A nanobody against a DUF2442 protein from Cyclobacterium

The target is a DUF2442 domain-containing protein from Cyclobacterium, or possibly one domain of it.

Target sequence: MSTLTDKKINRAKKVWFTEERLYVLLEDGREIGTPIEWFPKLRHASKEHLNNWRLIGGGIGIHWEGLDEDLSVNGLLK

The site combines loops near the N-terminus with strands and helices farther along the chain. The binder is a nanobody, which meets this surface with its loops CDR1, CDR2 and CDR3.

Starting design: QVQLVESGGGLAKPGGSLRLSCVATGTLFRINIMGWYRQAPGKDRELVAEILSDGYTDYADSVKGRFTISRDDAKNAVYLQMSDLKSEDTAVYYCNIEDFDETGLGIERYSYWGQGTRVTVSS

The two are predicted to dock like this:
């Protein structure tokens, strides 16, 4: 049985990084920290490339220009 | 492949109203964004309004309070109700659908465009 959260569209507002983690702030106020090693393209990217991100579809995804990396916000929550 | 069929454009007087419609053929993923863009002669195409599959909307500042976007998922349709029309609203209006295929941590975007429908607002 799916929960209500499985049917909701979660949206990111911004992202940032520490040495070991990708952080995502959601529109509902939650902060999600994910190990950066899950994303080889991000793990090995320069600080300049990591900072060059854009939201897709009002925050349902995150795109990093120059890295060709697109992440699903809902995917991060599963 | 998804195809978009637009209708509802035409001639209006300042202060008037028009309702644009766009119907998509084919099947969309659960998460998608339906929207309207416009392009006036000699200008770049710009976003007018968009609506996500959960009902979240966003509008260009120039149309806030005058235009309303809505969608009907049973018909795979998106609508733009245009009120208090101004001469600067004259443009070709394009329906756009961004369809998103989520694959684990990743997401793929597929973008579809209509042929455009002309809106002319003249005194």
């Amino acid at each position: 049985m799916s929960t209500l959260t499985d049917k909701k569209i979660n949206r990111a507002k911004k992202v940032w990084f520490t040495e070991e983690r990708l952080y995502v702030l959601l529109e509902d106020g939650r902060e999600i920290g994910t190990p950066i090693e899950w994303f080889p393209k991000l793990r090995h990217a320069s600080k300049e490339h990591l900072n060059n991100w854009r939201l897709i579809g009002g925050g349902i995804g995150i795109h990093w220009e120059g890295l060709d990396e697109d992440l699903s916000v809902n995917g991060l929550l599963k | 492949q998804v195809q978009l069929v637009e209708s509802g454009g035409g001639l209006a007087k300042p202060g008037g109203s028009l309702r644009l419609s766009c119907v998509a053929t084919g099947t969309l993923f659960r998460i998608n964004i339906m929207g309207w863009y416009r392009q006036a002669p000699g200008k770049d195409r710009e976003l007018v309004a968009e609506i996500l599959s959960d009902g979240y909307t966003d509008y260009a500042d120039s149309v806030k309070g005058r235009f309303t976007i809505s969608r009907d998922d049973a018909k795979n349709a998106v609508y733009l109700q245009m009120s208090d029309l101004k001469s600067e609203d004259t443009a070709v209006y394009y329906c756009n659908i961004e369809d998103f295929d989520e694959t684990g941590l990743g997401i793929e975007r597929y973008s579809y465009w209509g042929q455009g429908t002309r809106v002319t607002v003249s005194s």

Residues are numbered sequentially along each chain, not by an antibody scheme. The target presents Ile9, Arg11 and Gly57 to CDR1 and CDR2. Opposite CDR3 lie its strand residues Ile56, Ile60 and Asp70 to Ser72, and a nonpolar patch of Phe39, Gly75 and Leu76.

All structures and effects here are computed predictions, and no binding has been measured. Each mutant is made by replacing nanobody residues in the working design, the best design up to that point.

Mutant 1. E98K, E102Q and L105M alter CDR3. Glu98 has no steady partner on the target, and Glu102 hydrogen-bonds to target Ser72. Leu105 rests against the target's Phe39, Gly75 and Leu76 while pairing backbones with Ser72. Predicted affinity decreases sharply, and the nanobody can no longer be placed with confidence. The charge reversal at 98 or the lost charge at 102 may contribute, but the effects cannot be separated here.

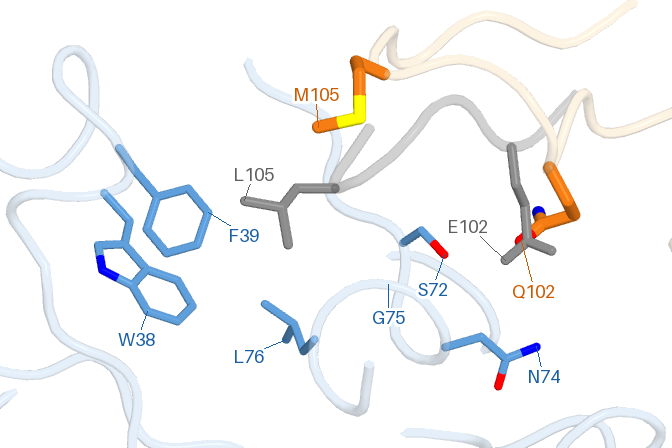
L105M and E102Q overlaid on the working design's pose near target Phe39, Ser72 and Leu76, with old side chains gray, new ones orange and target residues blue. Here and below, any dashes link polar atoms that lie close in one sampled model; only those that persist from model to model count as bonds in the text.

Mutant 2. I33N in CDR1 accompanies S53W and D54F in CDR2. Ile33 lies against target Gly57, Ser53 grazes target Ile9, and Asp54 touches that isoleucine and forms a salt bridge with target Arg11. The predicted effect is strongly negative, and no reliable complex emerges. Lost nonpolar contact, a broken charge pair and crowding by the aromatic rings are all possible causes.

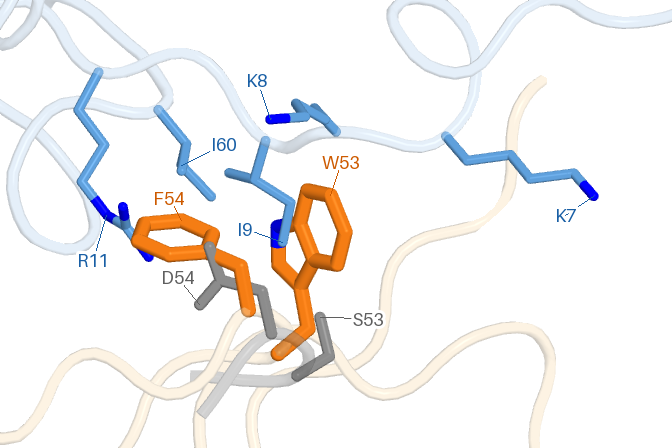
D54F and S53W overlaid on the working design's pose near target Ile9 and Arg11.

Mutant 3. I33K, Y56R and G106W put a replacement in each loop. Ile33 meets target Gly57, Tyr56 leans on target Arg11, and Gly106 skims the target's Asp70 and Ser72. The set is expected to hurt, and it leaves the binding geometry uncertain. Placing an arginine beside target Arg11 could cause repulsion, though the other replacements may matter as much.

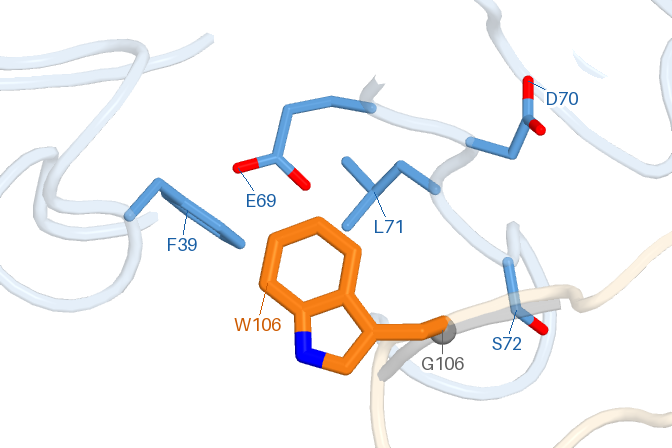
G106W with target Phe39 and Glu69 to Ser72.

Mutant 4. The replacements are Y56F, L105M and G106R. Tyr56 contacts target Arg11, Leu105 occupies the nonpolar patch, and Gly106 lies lightly by the target's Asp70 and Ser72. Predicted affinity increases, and this mutant succeeds the starting sequence as the working design. Phe56 keeps the contact that tyrosine made, Met105 keeps those of leucine and also reaches target Trp38, and Arg106 forms a salt bridge with target Glu69. The longer nonpolar side chain and the new charge pair are both plausible gains, but neither is tested alone.

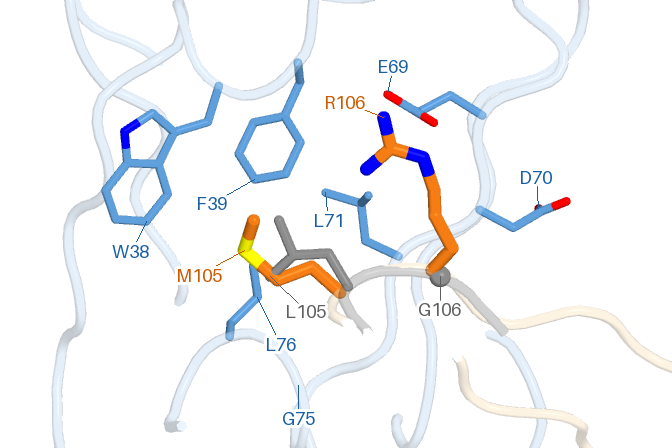
L105M and G106R with target Trp38, Phe39, Glu69 and Leu76.

Mutant 5. I107N replaces a CDR3 isoleucine that nestles among the target's Ile60, Gly61, Asp70, Leu71 and Ser72 and shares a backbone hydrogen bond with Asp70. Predicted affinity decreases greatly, with no dependable placement of the binder. Asparagine is similar in size but polar, which suggests that this spot needs a hydrophobic side chain.

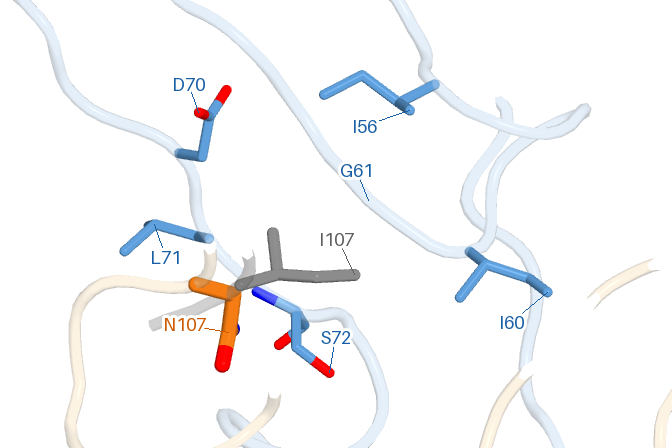
I107N with target Ile60, Gly61, Asp70 and Leu71.

Mutant 6. E102Q, now alone, puts an amide in place of the carboxylate that hydrogen-bonds to target Ser72. The predicted effect is negative. Gln102 retains both the contact and the hydrogen bond, so these do not explain the loss. The negative charge itself may be useful.

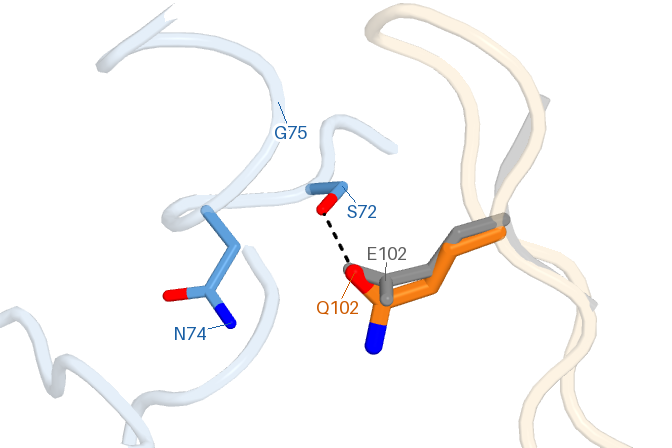
E102Q with target Ser72, Asn74 and Gly75.

Mutant 7. D54A shortens the CDR2 aspartate that touches target Ile9 and pairs with target Arg11. This replacement is expected to hurt. Ala54 still reaches the isoleucine but cannot form the salt bridge, and losing that bond with nothing gained in return is the likely cost.

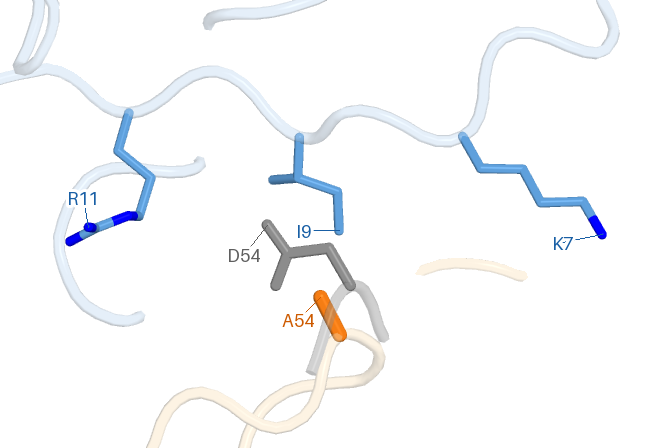
D54A with target Lys7, Ile9 and Arg11.

Mutant 8. E102L comes with M105L and R106G, which restore the starting residues. Glu102 bonds to target Ser72, Met105 covers the nonpolar patch out to target Trp38, and Arg106 pairs with target Glu69. A large decrease in predicted affinity follows, and the complex is poorly defined. Undoing the earlier CDR3 changes probably compounds the loss of a hydrogen-bonding side chain at 102.

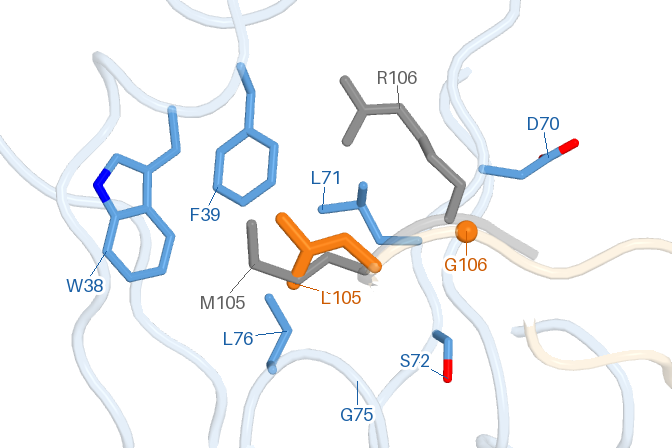
M105L and R106G with target Trp38, Phe39, Asp70 and Leu76.

Mutant 9. M105A trims the side chain that lies against the target's Trp38, Phe39, Gly75 and Leu76. The predicted effect is strongly negative, and the binder has no clear position. Alanine could still offer its backbone to target Ser72, so the result points to a need for nonpolar bulk.

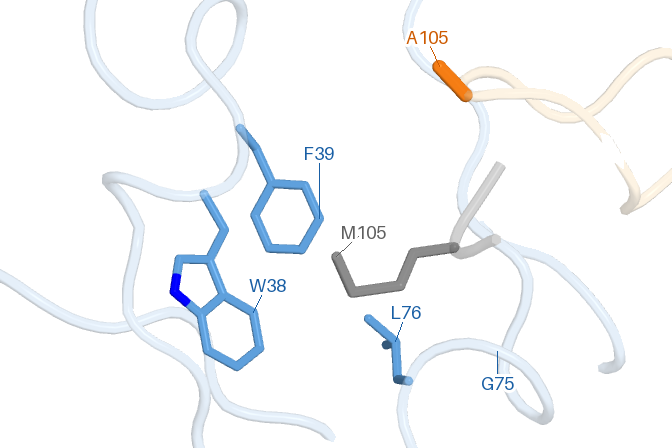
M105A overlaid on the working design's pose near target Trp38, Phe39, Gly75 and Leu76.

Mutant 10. L52V, D54E and I107L are all conservative. Leu52 in CDR2 brushes the target's Arg11, Gly57 and Ile60, Asp54 engages target Ile9 and Arg11, and Ile107 sits against the target's strands. Predicted affinity is essentially unchanged, and the working design stays. Val52 settles against target Gly57 and Ile60, while Glu54 keeps target Ile9 but loses the salt bridge. Leu107 holds the backbone bond but no longer reaches target Ile60 or Gly61. Elsewhere, the binder's Phe100 loses target Ile60, Ile33 gains target Ile56, Phe56 gains target Gly58, and Glu102 forms a salt bridge with target Lys78. Gains and losses appear to cancel.

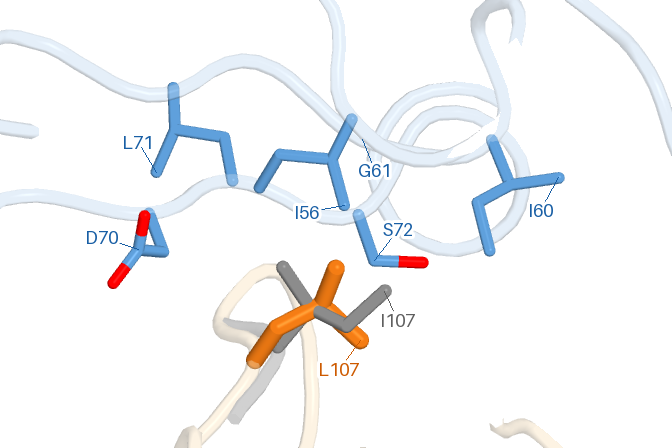
I107L with target Ile60, Asp70, Leu71 and Ser72.

Mutant 11. I107R puts arginine where isoleucine contacts the target's Ile60, Gly61 and Asp70 to Ser72. It is expected to hurt severely, and no trustworthy arrangement is found. A long, charged side chain probably fits poorly in a space that accepts isoleucine or leucine.

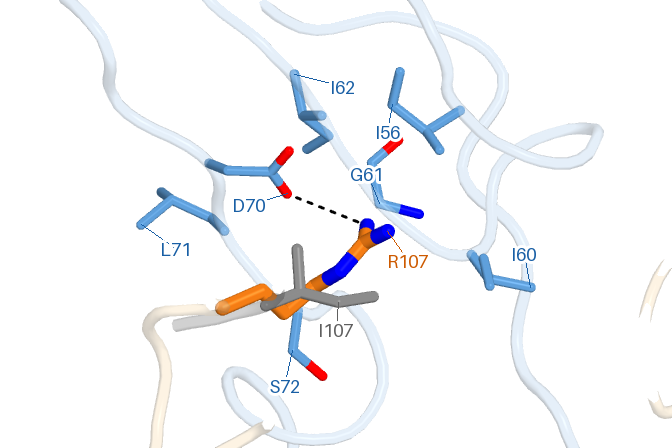
I107R with target Ile60, Ile62, Asp70 and Leu71.

Mutant 12. F100S exchanges the CDR3 ring that rests on target Ile56 and Ile60 for a small polar group. Predicted affinity decreases steeply, leaving the binding mode unresolved. Serine presumably cannot cover these hydrophobic side chains as phenylalanine does.

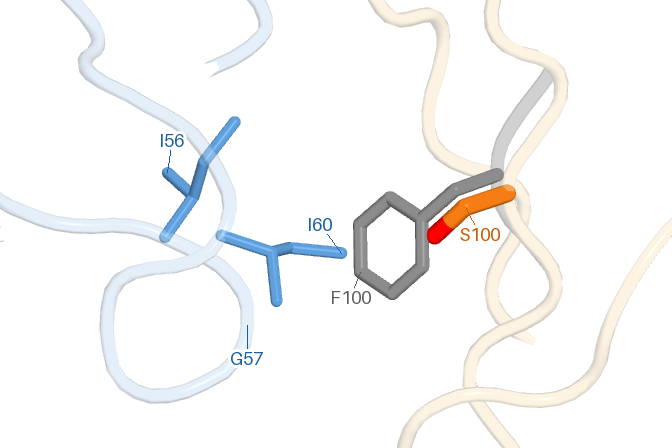
F100S with target Ile56, Gly57 and Ile60.

Mutant 13. I31F, S53G and F100D are made together. Ile31 in CDR1 contacts target Ile9, which Ser53 only grazes, and Phe100 covers target Ile56 and Ile60. The predicted effect is negative and large, with no reliable contacts to inspect. Loss of the ring at 100 could suffice, given the serine result, but the other replacements may add to it.

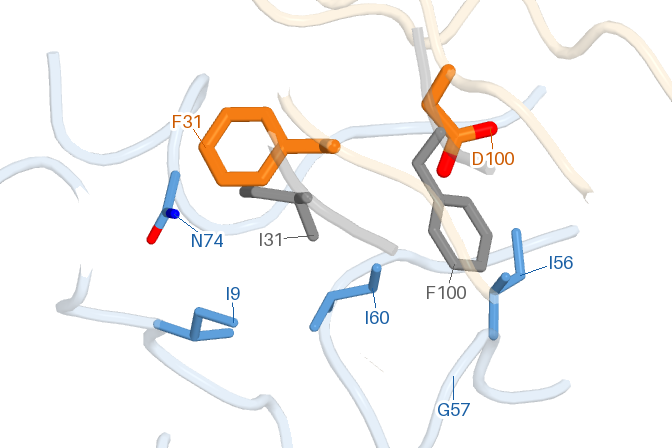
I31F and F100D with target Ile9, Ile56 and Ile60.

Mutant 14. L52D introduces an acid where leucine has only marginal contact with the target's Arg11, Gly57 and Ile60. The replacement is expected to help and joins the working design. Asp52 touches target Ile9 and takes over the salt bridge to target Arg11 from Asp54, which now hydrogen-bonds to the backbone of target Ile9. Phe56 loses its contact with the arginine, while Ile33 gains target Ile60 and the binder's Arg109 gains target Ile56. The likely benefit is that the charge pair survives while Asp54 is freed for another interaction.

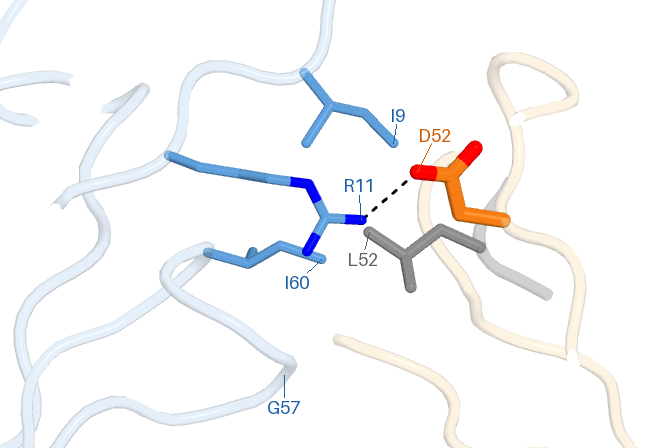
L52D with target Ile9, Arg11, Gly57 and Ile60.

Mutant 15. I107N is repeated in the new working design, where Ile107 still contacts the target's Ile60, Gly61 and Asp70 to Ser72. Predicted affinity again decreases sharply, and the placement is uncertain. The rearranged CDR2 contacts apparently cannot offset a polar residue here.

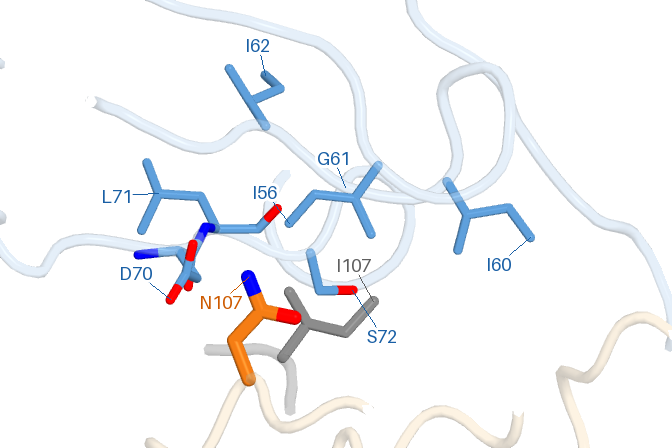
I107N overlaid on the working design's pose near target Ile60, Asp70 and Leu71.

Mutant 16. E102Q is also repeated, with Glu102 still hydrogen-bonded to target Ser72 beforehand. This time the predicted effect is strongly negative, and no well-defined complex remains. The result again suggests a role for the charge, though the contacts do not show why the penalty is larger.

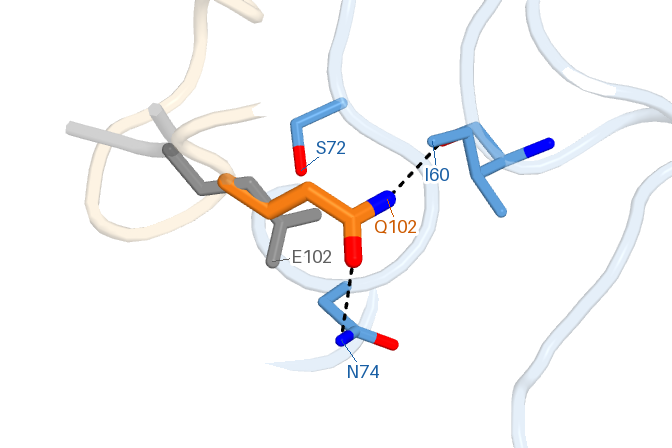
E102Q with target Ile60, Ser72 and Asn74.

Mutant 17. R30K, D54T and I107P span the three loops. Arg30 in CDR1 skims the target's Asp6, Lys7 and Lys8, Asp54 bonds to the backbone of target Ile9, and Ile107 pairs backbones with target Asp70. The combination is expected to hurt greatly and yields no credible pose. Proline lacks a backbone amide hydrogen and suits strand pairing poorly, making it a likely but unproven cause.

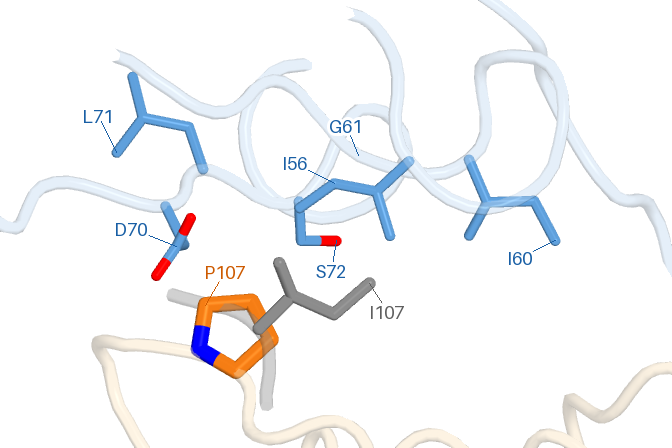
I107P overlaid on the working design's pose near target Ile60 and Asp70 to Ser72.

Mutant 18. D58K in CDR2 and T103L in CDR3 accompany I107N. Neither Asp58 nor Thr103 touches the target steadily, whereas Ile107 lies against its strands. Predicted affinity decreases by a wide margin, and the binder's position is unclear. I107N does the same alone, so it is probably explanation enough.

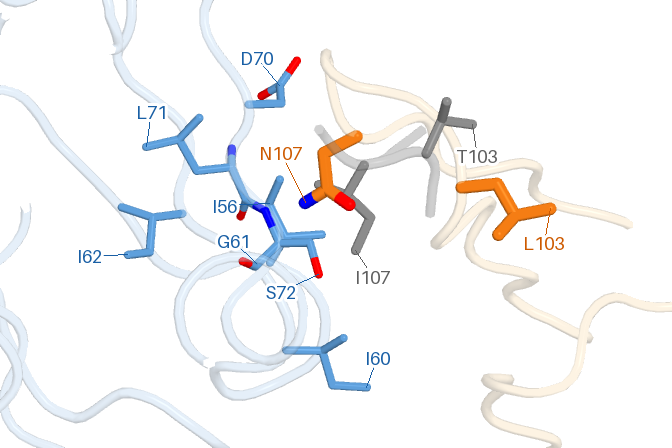
I107N and T103L overlaid on the working design's pose near target Ile60, Leu71 and Ser72.

Mutant 19. R30S puts a small neutral residue in place of the arginine that brushes the target's Asp6, Lys7 and Lys8. The predicted effect is positive, and the mutant becomes the working design. Ser30 makes only faint contact with target Lys8, so no new bond accounts for the gain. Removing a positive charge near the target's lysines may relieve repulsion.

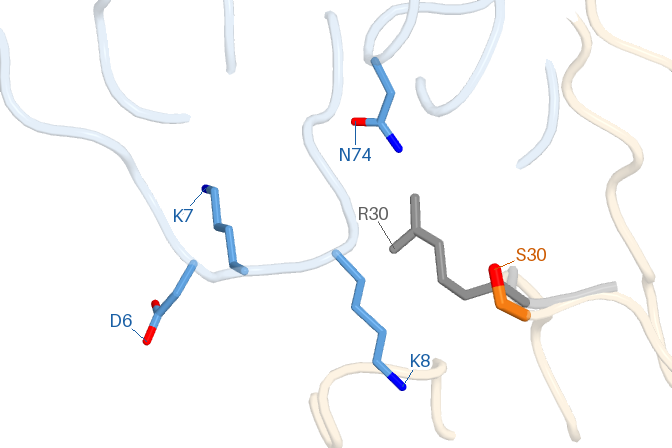
R30S with target Asp6, Lys7 and Lys8.

The best design overall is mutant 19, which carries R30S, L52D, Y56F, L105M and G106R. Its predicted affinity is far above that of the starting design, and its interface is modelled with confidence.

Final design: QVQLVESGGGLAKPGGSLRLSCVATGTLFSINIMGWYRQAPGKDRELVAEIDSDGFTDYADSVKGRFTISRDDAKNAVYLQMSDLKSEDTAVYYCNIEDFDETGMRIERYSYWGQGTRVTVSS

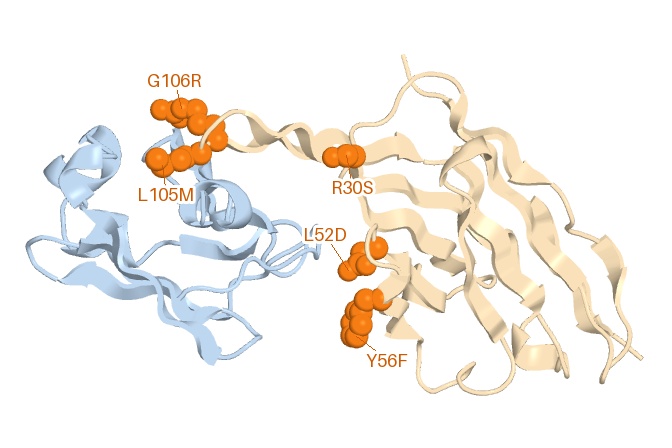
The whole final complex, with the target pale blue, the binder pale orange and side chains that differ from the start as orange spheres.

Against this target, the predictions favor a CDR3 with hydrophobic anchors: Phe100 against target Ile60, a long nonpolar residue such as Met105 by target Trp38 and Phe39, and Ile107 between target Ile60 and Leu71, where leucine appears tolerable. The backbones at 105 and 107 also hydrogen-bond to the target's Ser72 and Asp70. In CDR1, Ile31 and Ile33 add nonpolar contact, although neither is tested alone.

Around this core, the predictions favor complementary polar groups: Asp52 opposite target Arg11, Asp54 at the backbone of target Lys8 and Ile9, and Glu102 bonded to target Ser72 and Asn74. Arg106 opposite target Glu69 may help too, and serine is preferred to arginine at 30, beside the target's lysines. They disfavor polar or charged residues at 100 and 107, a short side chain at 105, a neutral residue at 102, and probably proline where the backbones pair.